User: The target is a bacterial nucleic acid-binding protein, or possibly one domain of it, and the binder is a nanobody.

Target sequence: MPTVSNTSPILNLAIVDQLALLRQQFGQIQIPPAVLDELKIDEERPGSHSIQTAITAGWIQVQPVSNQFLVQLLRQTLDGGEAEAISLALELQAEWILLDERDGRKAAKSLDLQVTGVLGVLLRAKESGDLPSLQPVLEELTQNAGFRIAPELLARVLQA

Starting nanobody: ELQLVESGGGLVQAGGSLTVSCAASGFSYITLAMGWSRQAPGKERELVAGILKDGTLLYADTVKGRFTISRDNAKNTLYLQMNSLKPEDTAMYYCARKVRDLRRNIVRDYWGQGTQVTVSG

Modelled complex:
Amino acid sequence: MPTVSNTSPILNLAIVDQLALLRQQFGQIQIPPAVLDELKIDEERPGSHSIQTAITAGWIQVQPVSNQFLVQLLRQTLDGGEAEAISLALELQAEWILLDERDGRKAAKSLDLQVTGVLGVLLRAKESGDLPSLQPVLEELTQNAGFRIAPELLARVLQA
Amino acid sequence: ELQLVESGGGLVQAGGSLTVSCAASGFSYITLAMGWSRQAPGKERELVAGILKDGTLLYADTVKGRFTISRDNAKNTLYLQMNSLKPEDTAMYYCARKVRDLRRNIVRDYWGQGTQVTVSG
Repeated sequence: MPTVSNTSPILNLAIVDQLALLRQQFGQIQIPPAVLDELKIDEERPGSHSIQTAITAGWIQVQPVSNQFLVQLLRQTLDGGEAEAISLALELQAEWILLDERDGRKAAKSLDLQVTGVLGVLLRAKESGDLPSLQPVLEELTQNAGFRIAPELLARVLQA
Repeated sequence: ELQLVESGGGLVQAGGSLTVSCAASGFSYITLAMGWSRQAPGKERELVAGILKDGTLLYADTVKGRFTISRDNAKNTLYLQMNSLKPEDTAMYYCARKVRDLRRNIVRDYWGQGTQVTVSG
């Protein structure tokens, strides 16, 4: 079953050297062209090398969105990466879509898509043993990637 | 096949109002989103308004406050009420649906043939 990702989950995991968790949990990741553009992998940014390697190795794949009606509709309230990712997920009948931002997650859920994100990936990795501890990675996310976590969600994730 | 037929277009003076409608016929479909796009001569088709499956209404910035999208599920009909019309609103108006086709188990878009709205003055 296909898995589609927005920019934020890929970028944040790459910055903290945990991009491989996406391959381990989902096998292949589909991204629309707008997400590829937002990743800016041809610039020397933190995480760009591992993202480029994933694309070259073929487990992150760029897939165009065939029909633009929903993309145009969603762009009224969401950024281009989110709008394309949600539309692509529907076209591919994806099992999962990875989204971190509140409005994008809400829109995807209203369209009956299963949604996860960076925190869900990390929590699953801890439970499976692929990640020994959450706290160092979460600290790196907030400090180095600028990732914001709601305090009540952070407390729940650290108790797991 | 799902079929979409627009009606209600015509000529209207600037500042006036017009309602276009789109009747849908067919079965074995789940509608994921529906709405209106428009295409002016020499321009690309652009979004006007839409309704998501959960009832969320979305509008292009160029029509917010002037256009209202609505639906009548019993008649399987989509409406666009256009108020305060401007010459820039002149276009062919198309209704569209993104659906899950239950017979083929695929997701695809359907479009009507369009109805012309012309705003003079």

What site does the nanobody cover?

Expert: A mostly helical patch, where target F69, L70, L73, L74, L90 and L111 offer hydrophobic surface alongside polar residues such as N67, Q76, T77 and D112. All structures and outcomes here are computed predictions, with no experimental check. Numbering is sequential along each chain, with no antibody scheme.

In the nanobody's framework, L47 lies against target F69, Q72, L73 and Q76, and W111 against F69. CDR2 reaches target L73, L74, S110 and D112, while CDR3 meets N67, F69, L70, L90 and Q93.

User: Is the G50S mutant worse at binding than the starting design?

Expert: Yes, it is predicted to be far worse. G50 in CDR2 just grazes target L73, and with serine the nanobody cannot be placed reliably. Glycine has no side chain, so there may be no room for one here.

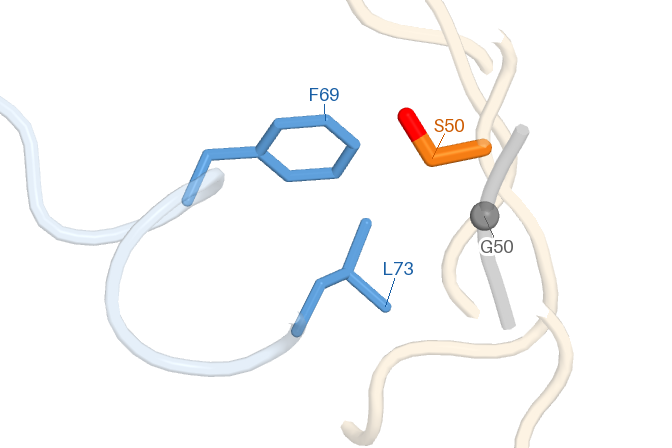
G50S near target F69 and L73, with the old residue in gray, the new in orange and the target's in blue. The close-ups each come from a single predicted structure, whose polar contacts are dashed; only those that persist from model to model count as bonds in the text.

User: Suppose S28D/L32Y/K98H is introduced. What happens to binding?

Expert: It is expected to weaken greatly. In the starting CDR1, S28 has no lasting target contact and L32 brushes target L90 and L111, while K98 in CDR3 rests on target L70. The mutant has no dependable bound structure, and the blame cannot be divided among its mutations.

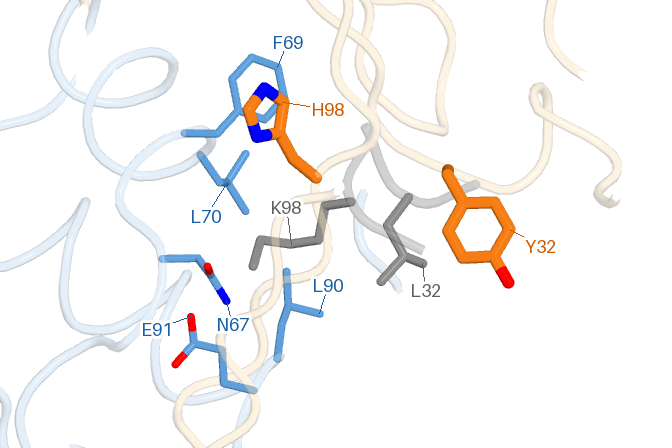
K98H and L32Y, overlaid on the earlier design's pose, with target N67, F69, L70, L90 and E91.

User: What is your best estimate: does D109F strengthen, weaken or preserve binding?

Expert: It weakens it sharply, by this prediction. D109 in CDR3 sits against target N67, and the mutant's placement becomes uncertain. A large aromatic ring probably suits that polar neighbor less than a small carboxylate that can accept hydrogen bonds.

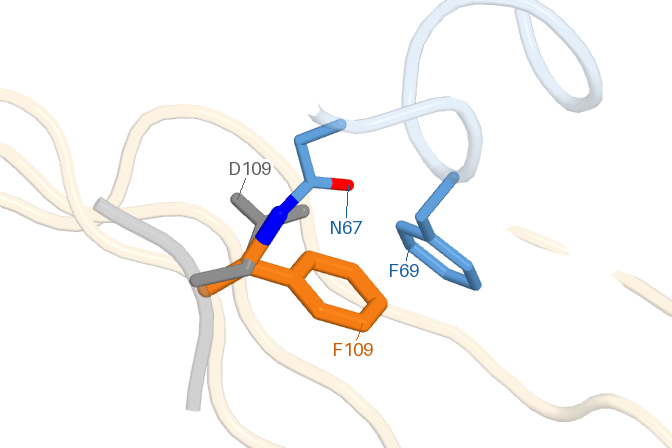
D109F with target N67 and F69.

User: If G50A is made, does binding suffer?

Expert: Yes, predicted binding suffers badly. Glycine's light touch on target L73 again gives way to an unreliable pose. Alanine adds only a methyl group, which points to crowding or a backbone need for glycine, more than to serine's polarity. The starting design stays.

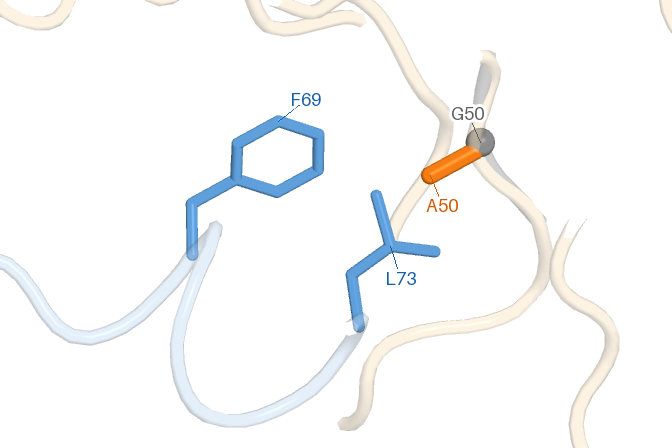
G50A, overlaid on the earlier design's pose, with target F69 and L73.

User: Is the M34Q mutant worse at binding than the best design so far?

Expert: No, it is predicted to be better, and M34Q is carried forward. This CDR1 position only skims target F69, whether as methionine or as the more polar glutamine, and binder L47 loses a backbone hydrogen bond to target Q72. The contacts do not explain the gain.

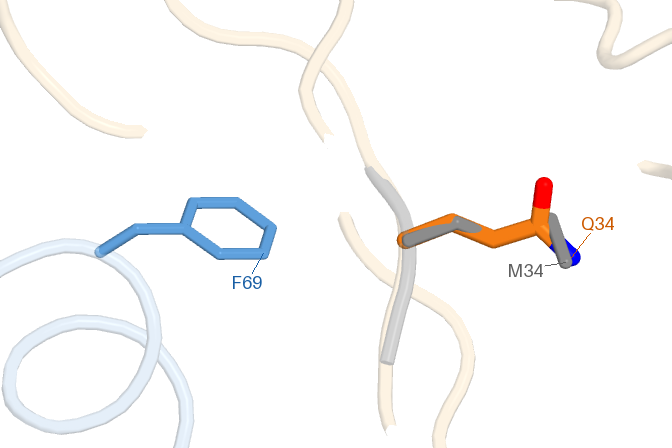
M34Q with target F69.

User: Suppose L58K is added. What happens to binding?

Expert: It is predicted to weaken, so leucine stays. L58 in CDR2 lies against target L73. Lysine keeps that contact and adds a hydrogen bond to target T77, but binder L52 comes away from target L74. In this background, the lost hydrophobic packing may outweigh the new bond.

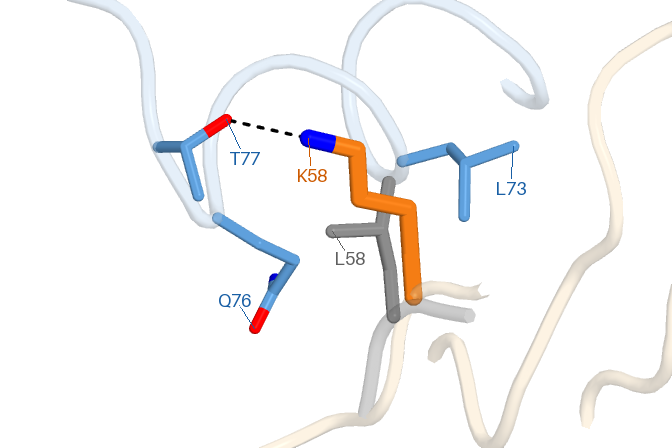
L58K with target L73, Q76 and T77.

User: Would you estimate that K98Y/R100L strengthens, weakens or preserves binding?

Expert: Strengthens, by this prediction, and both CDR3 mutations are kept. In the design carrying M34Q, K98 touches target L70 and forms a salt bridge with E91. Tyrosine gives up the bridge but spreads across target N67, L70 and L90. R100 grazes target L90, whereas L100 has no persistent contact. The ring's broader coverage may help, though neither mutation is tested alone.

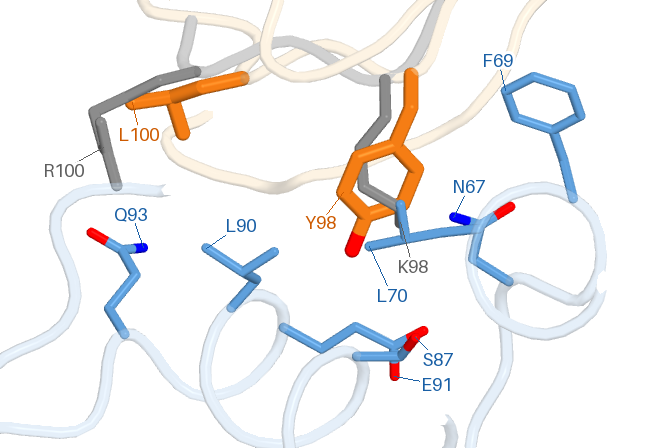
K98Y/R100L with target residues including N67, L70, L90 and E91.

User: If A96Y is made, does binding suffer?

Expert: Yes, a large loss is predicted. Both alanine and tyrosine at this CDR3 position meet target F69. CDR2 gains contacts with target S110 and D112, but binder L47 loses target Q76 and binder D109 loses its packing against target N67. The bulky ring may tilt the nanobody toward one side of the site.

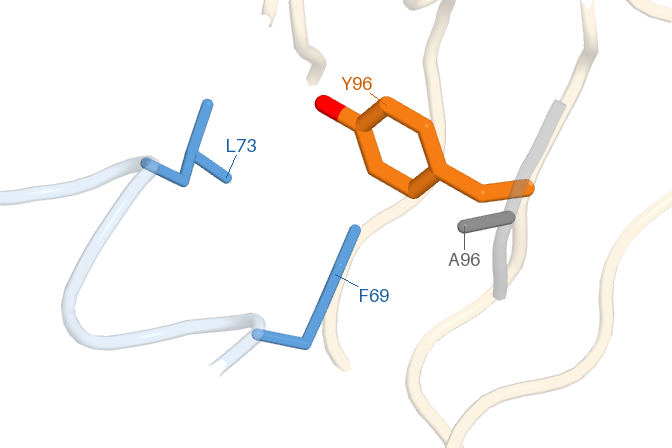
A96Y with target F69 and L73.

User: Is the L52S mutant worse at binding than the best design so far?

Expert: Yes, far worse in the predictions. L52 in CDR2 nestles against target L73 and L74, and with serine no convincing complex emerges. A short polar side chain probably cannot replace leucine's hydrophobic cover of that pair.

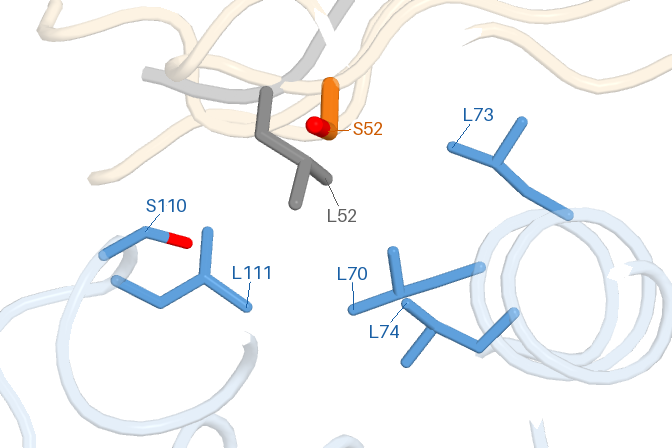
L52S with target L70, L73, L74, S110 and L111.

User: Suppose L58K is introduced now, on top of M34Q/K98Y/R100L. What happens?

Expert: Binding is expected to improve, and L58K is kept. Where leucine meets target L73, lysine lies along both L73 and Q76 and hydrogen bonds to T77. Its hydrocarbon stem and charged tip plausibly suit this border between nonpolar and polar surface. This time binder L52 keeps target L74, which may be why the same mutation fares differently.

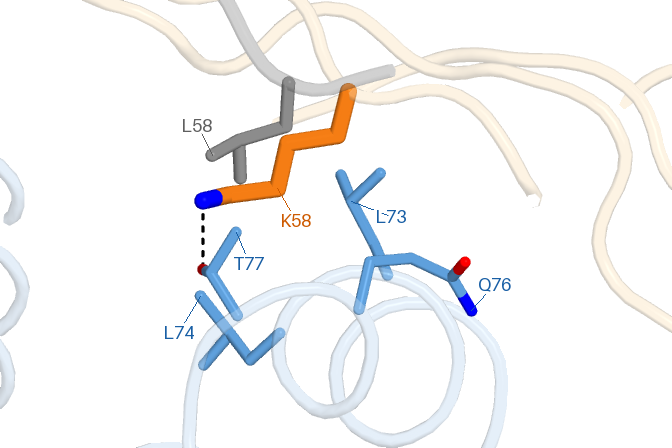
L58K with target L73, L74, Q76 and T77.

User: What is your estimate for G35N/K58D/Y59A: stronger, weaker or preserved binding?

Expert: Much weaker, as computed. In CDR2, the shorter D58 retains target Q76 but loses L73 and the bond to T77, while position 59 only brushes Q76 either way. In CDR1, N35 presses on target F69, which glycine only grazes. Binder Y98 gains target F69 but loses L90, binder L47 loses F69, and binder V107 loses a backbone hydrogen bond to target N67. Both the shorter reach and crowding around F69 may contribute.

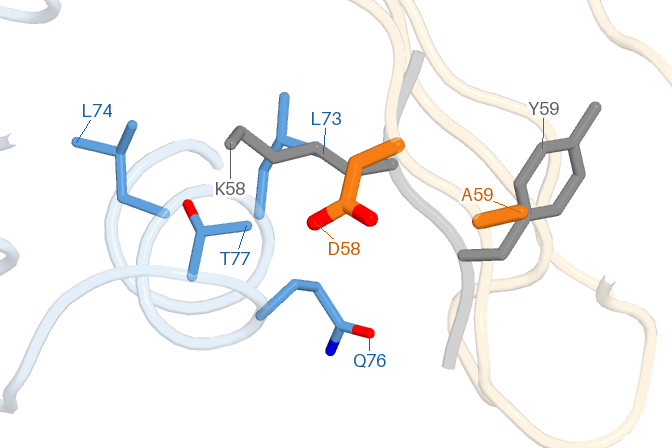
K58D and Y59A with target L73, L74, Q76 and T77.

User: If L57P is made, does binding suffer?

Expert: Yes, it is predicted to suffer. Neither residue at this CDR2 position makes steady contact with the target, but the neighboring K58 loses its packing against target Q76. Proline restricts the backbone and removes an amide hydrogen, so it may disturb how the lysine is presented.

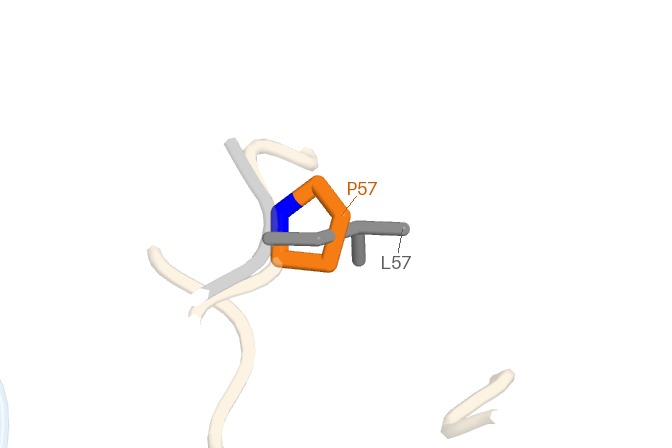
L57P, with no target residue close enough to be drawn.

User: Is the L32Y mutant worse at binding than the best design so far?

Expert: Yes, it is modelled as far worse. L32 in CDR1 lightly touches target L111, while tyrosine finds no stable contact. Binder L52 also loses target L73 and L74, and binder D109 loses its hydrogen bond to the backbone of target Q68. In these surroundings, the larger ring seems to unsettle the interface.

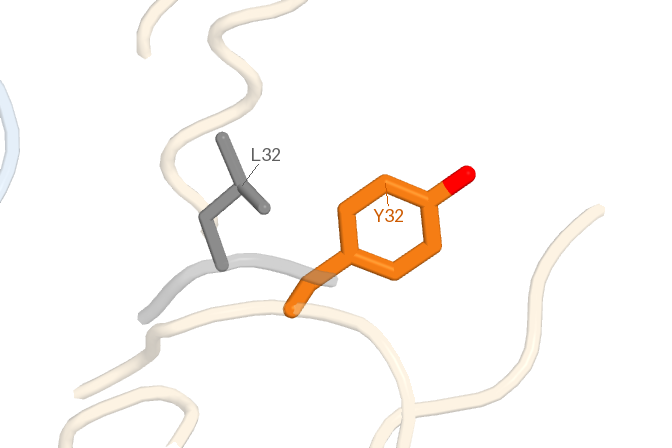
L32Y, with the old binder overlaid on the new pose and no target residue close enough to be drawn.

User: Suppose G50V/D54Q/Y98V is introduced. What happens to binding?

Expert: It is predicted to weaken greatly. In CDR2, V50 presses on target L73, which glycine only skims, and Q54 loses aspartate's contact with target S110. In CDR3, V98 meets target F69 and L70 in place of tyrosine's N67, L70 and L90.

New contacts form with target Q72 and Q93, but binder L52 and K58 lose target L74 and L73 respectively, and binder K53 loses its salt bridge to target D112. This fits the suspected lack of room at position 50, although the other mutations may share the blame.

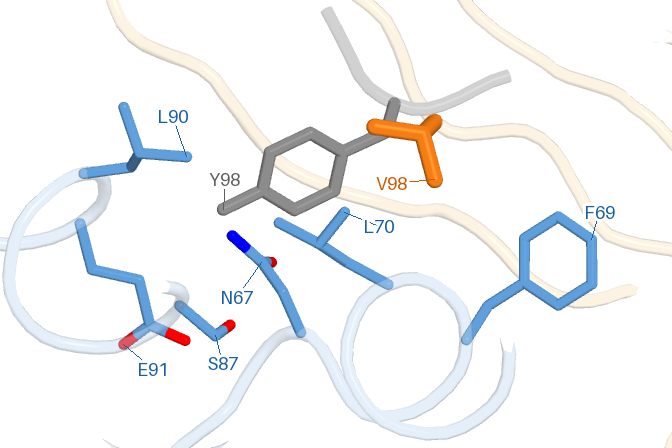
Y98V with target residues including N67, F69, L70 and L90.

User: By your best estimate, does L32Y/Y98H/I106V strengthen, weaken or preserve binding?

Expert: It strengthens it, by this prediction, and all three are carried forward. Y32 now settles against target L90 and L111, where leucine only grazes L111. H98 keeps target L70 but gives up N67 and L90, and position 106 in CDR3 brushes target Q93 as before. Binder K58 and V107 gain packing against target T77 and E91 respectively.

The smaller histidine may free space at target L90 for Y32. Yet Y32 and H98 also occur together in the poorly faring S28D/L32Y/K98H mutant, so the rest of the sequence appears to matter, and no single mutation earns the credit.

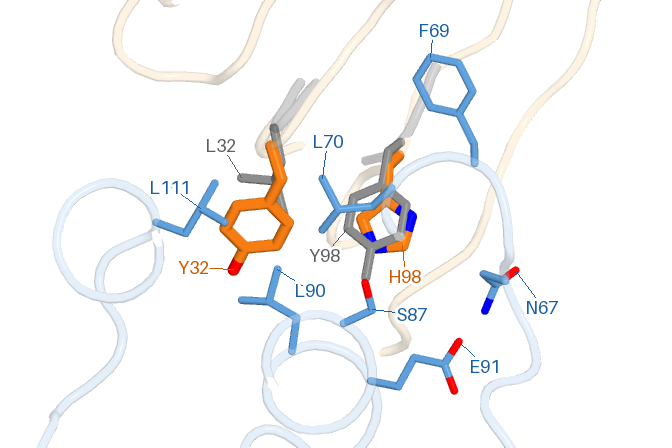
Y98H and L32Y with target residues including N67, L70, L90 and L111.

User: If G35F is made, does binding suffer?

Expert: Yes, predicted binding suffers heavily, so glycine stays. Phenylalanine turns this CDR1 position's light touch on target F69 into full packing, while binder R45 gains target F69 and binder H98 gains target N67. However, binder L47, L52 and K58 lose packing against target Q76, L73 and T77 respectively. The added bulk may lever the nanobody off that stretch of helix.

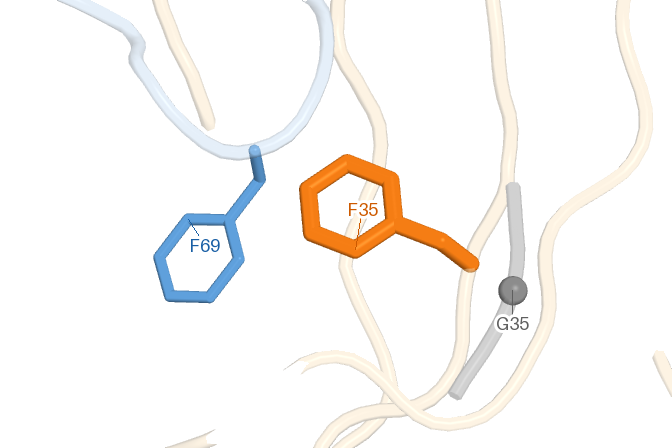
G35F with target F69.

User: Which design is best overall, and what does this target want from a binder?

Expert: The best carries L32Y/M34Q/L58K/K98H/R100L/I106V. It is predicted to bind far better than the start, with a confidently modelled interface.

Final nanobody: ELQLVESGGGLVQAGGSLTVSCAASGFSYITYAQGWSRQAPGKERELVAGILKDGTLKYADTVKGRFTISRDNAKNTLYLQMNSLKPEDTAMYYCARHVLDLRRNVVRDYWGQGTQVTVSG

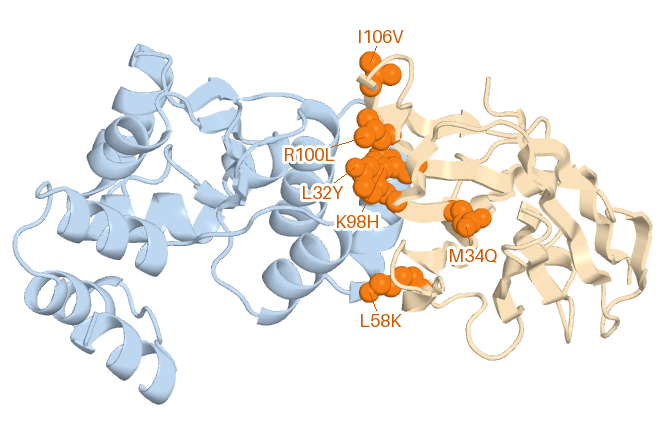
The whole final complex, with the target in pale blue, the binder in pale orange and side chains that differ from the start as orange spheres.

The predictions favor close cover of the hydrophobic patch. Binder L47, a small A96 and W111 surround target F69, and leucine at binder position 52 covers target L73 and L74. Binder H98 meets target L70, and the aromatic Y32 covers target L90 and L111, though only with suitable surrounding residues.

Around that core they favor matched polar groups. Binder K53 pairs with target D112, binder D54 rests on target S110, and the long K58 reaches target T77. In CDR3, N105 hydrogen bonds to target Q93, V107 bonds through its backbone to target N67 while covering L90 and E91, and D109 bonds to target N67 and the backbone of Q68 and F69. Glutamine is preferred to methionine at binder position 34, for no evident reason.

In the binder, the predictions disfavor replacing G35 or G50, aromatic bulk at 96 or 109, serine at 52 and proline at 57. Added contacts tend not to pay when they cost L52 its hold on target L73 or L74.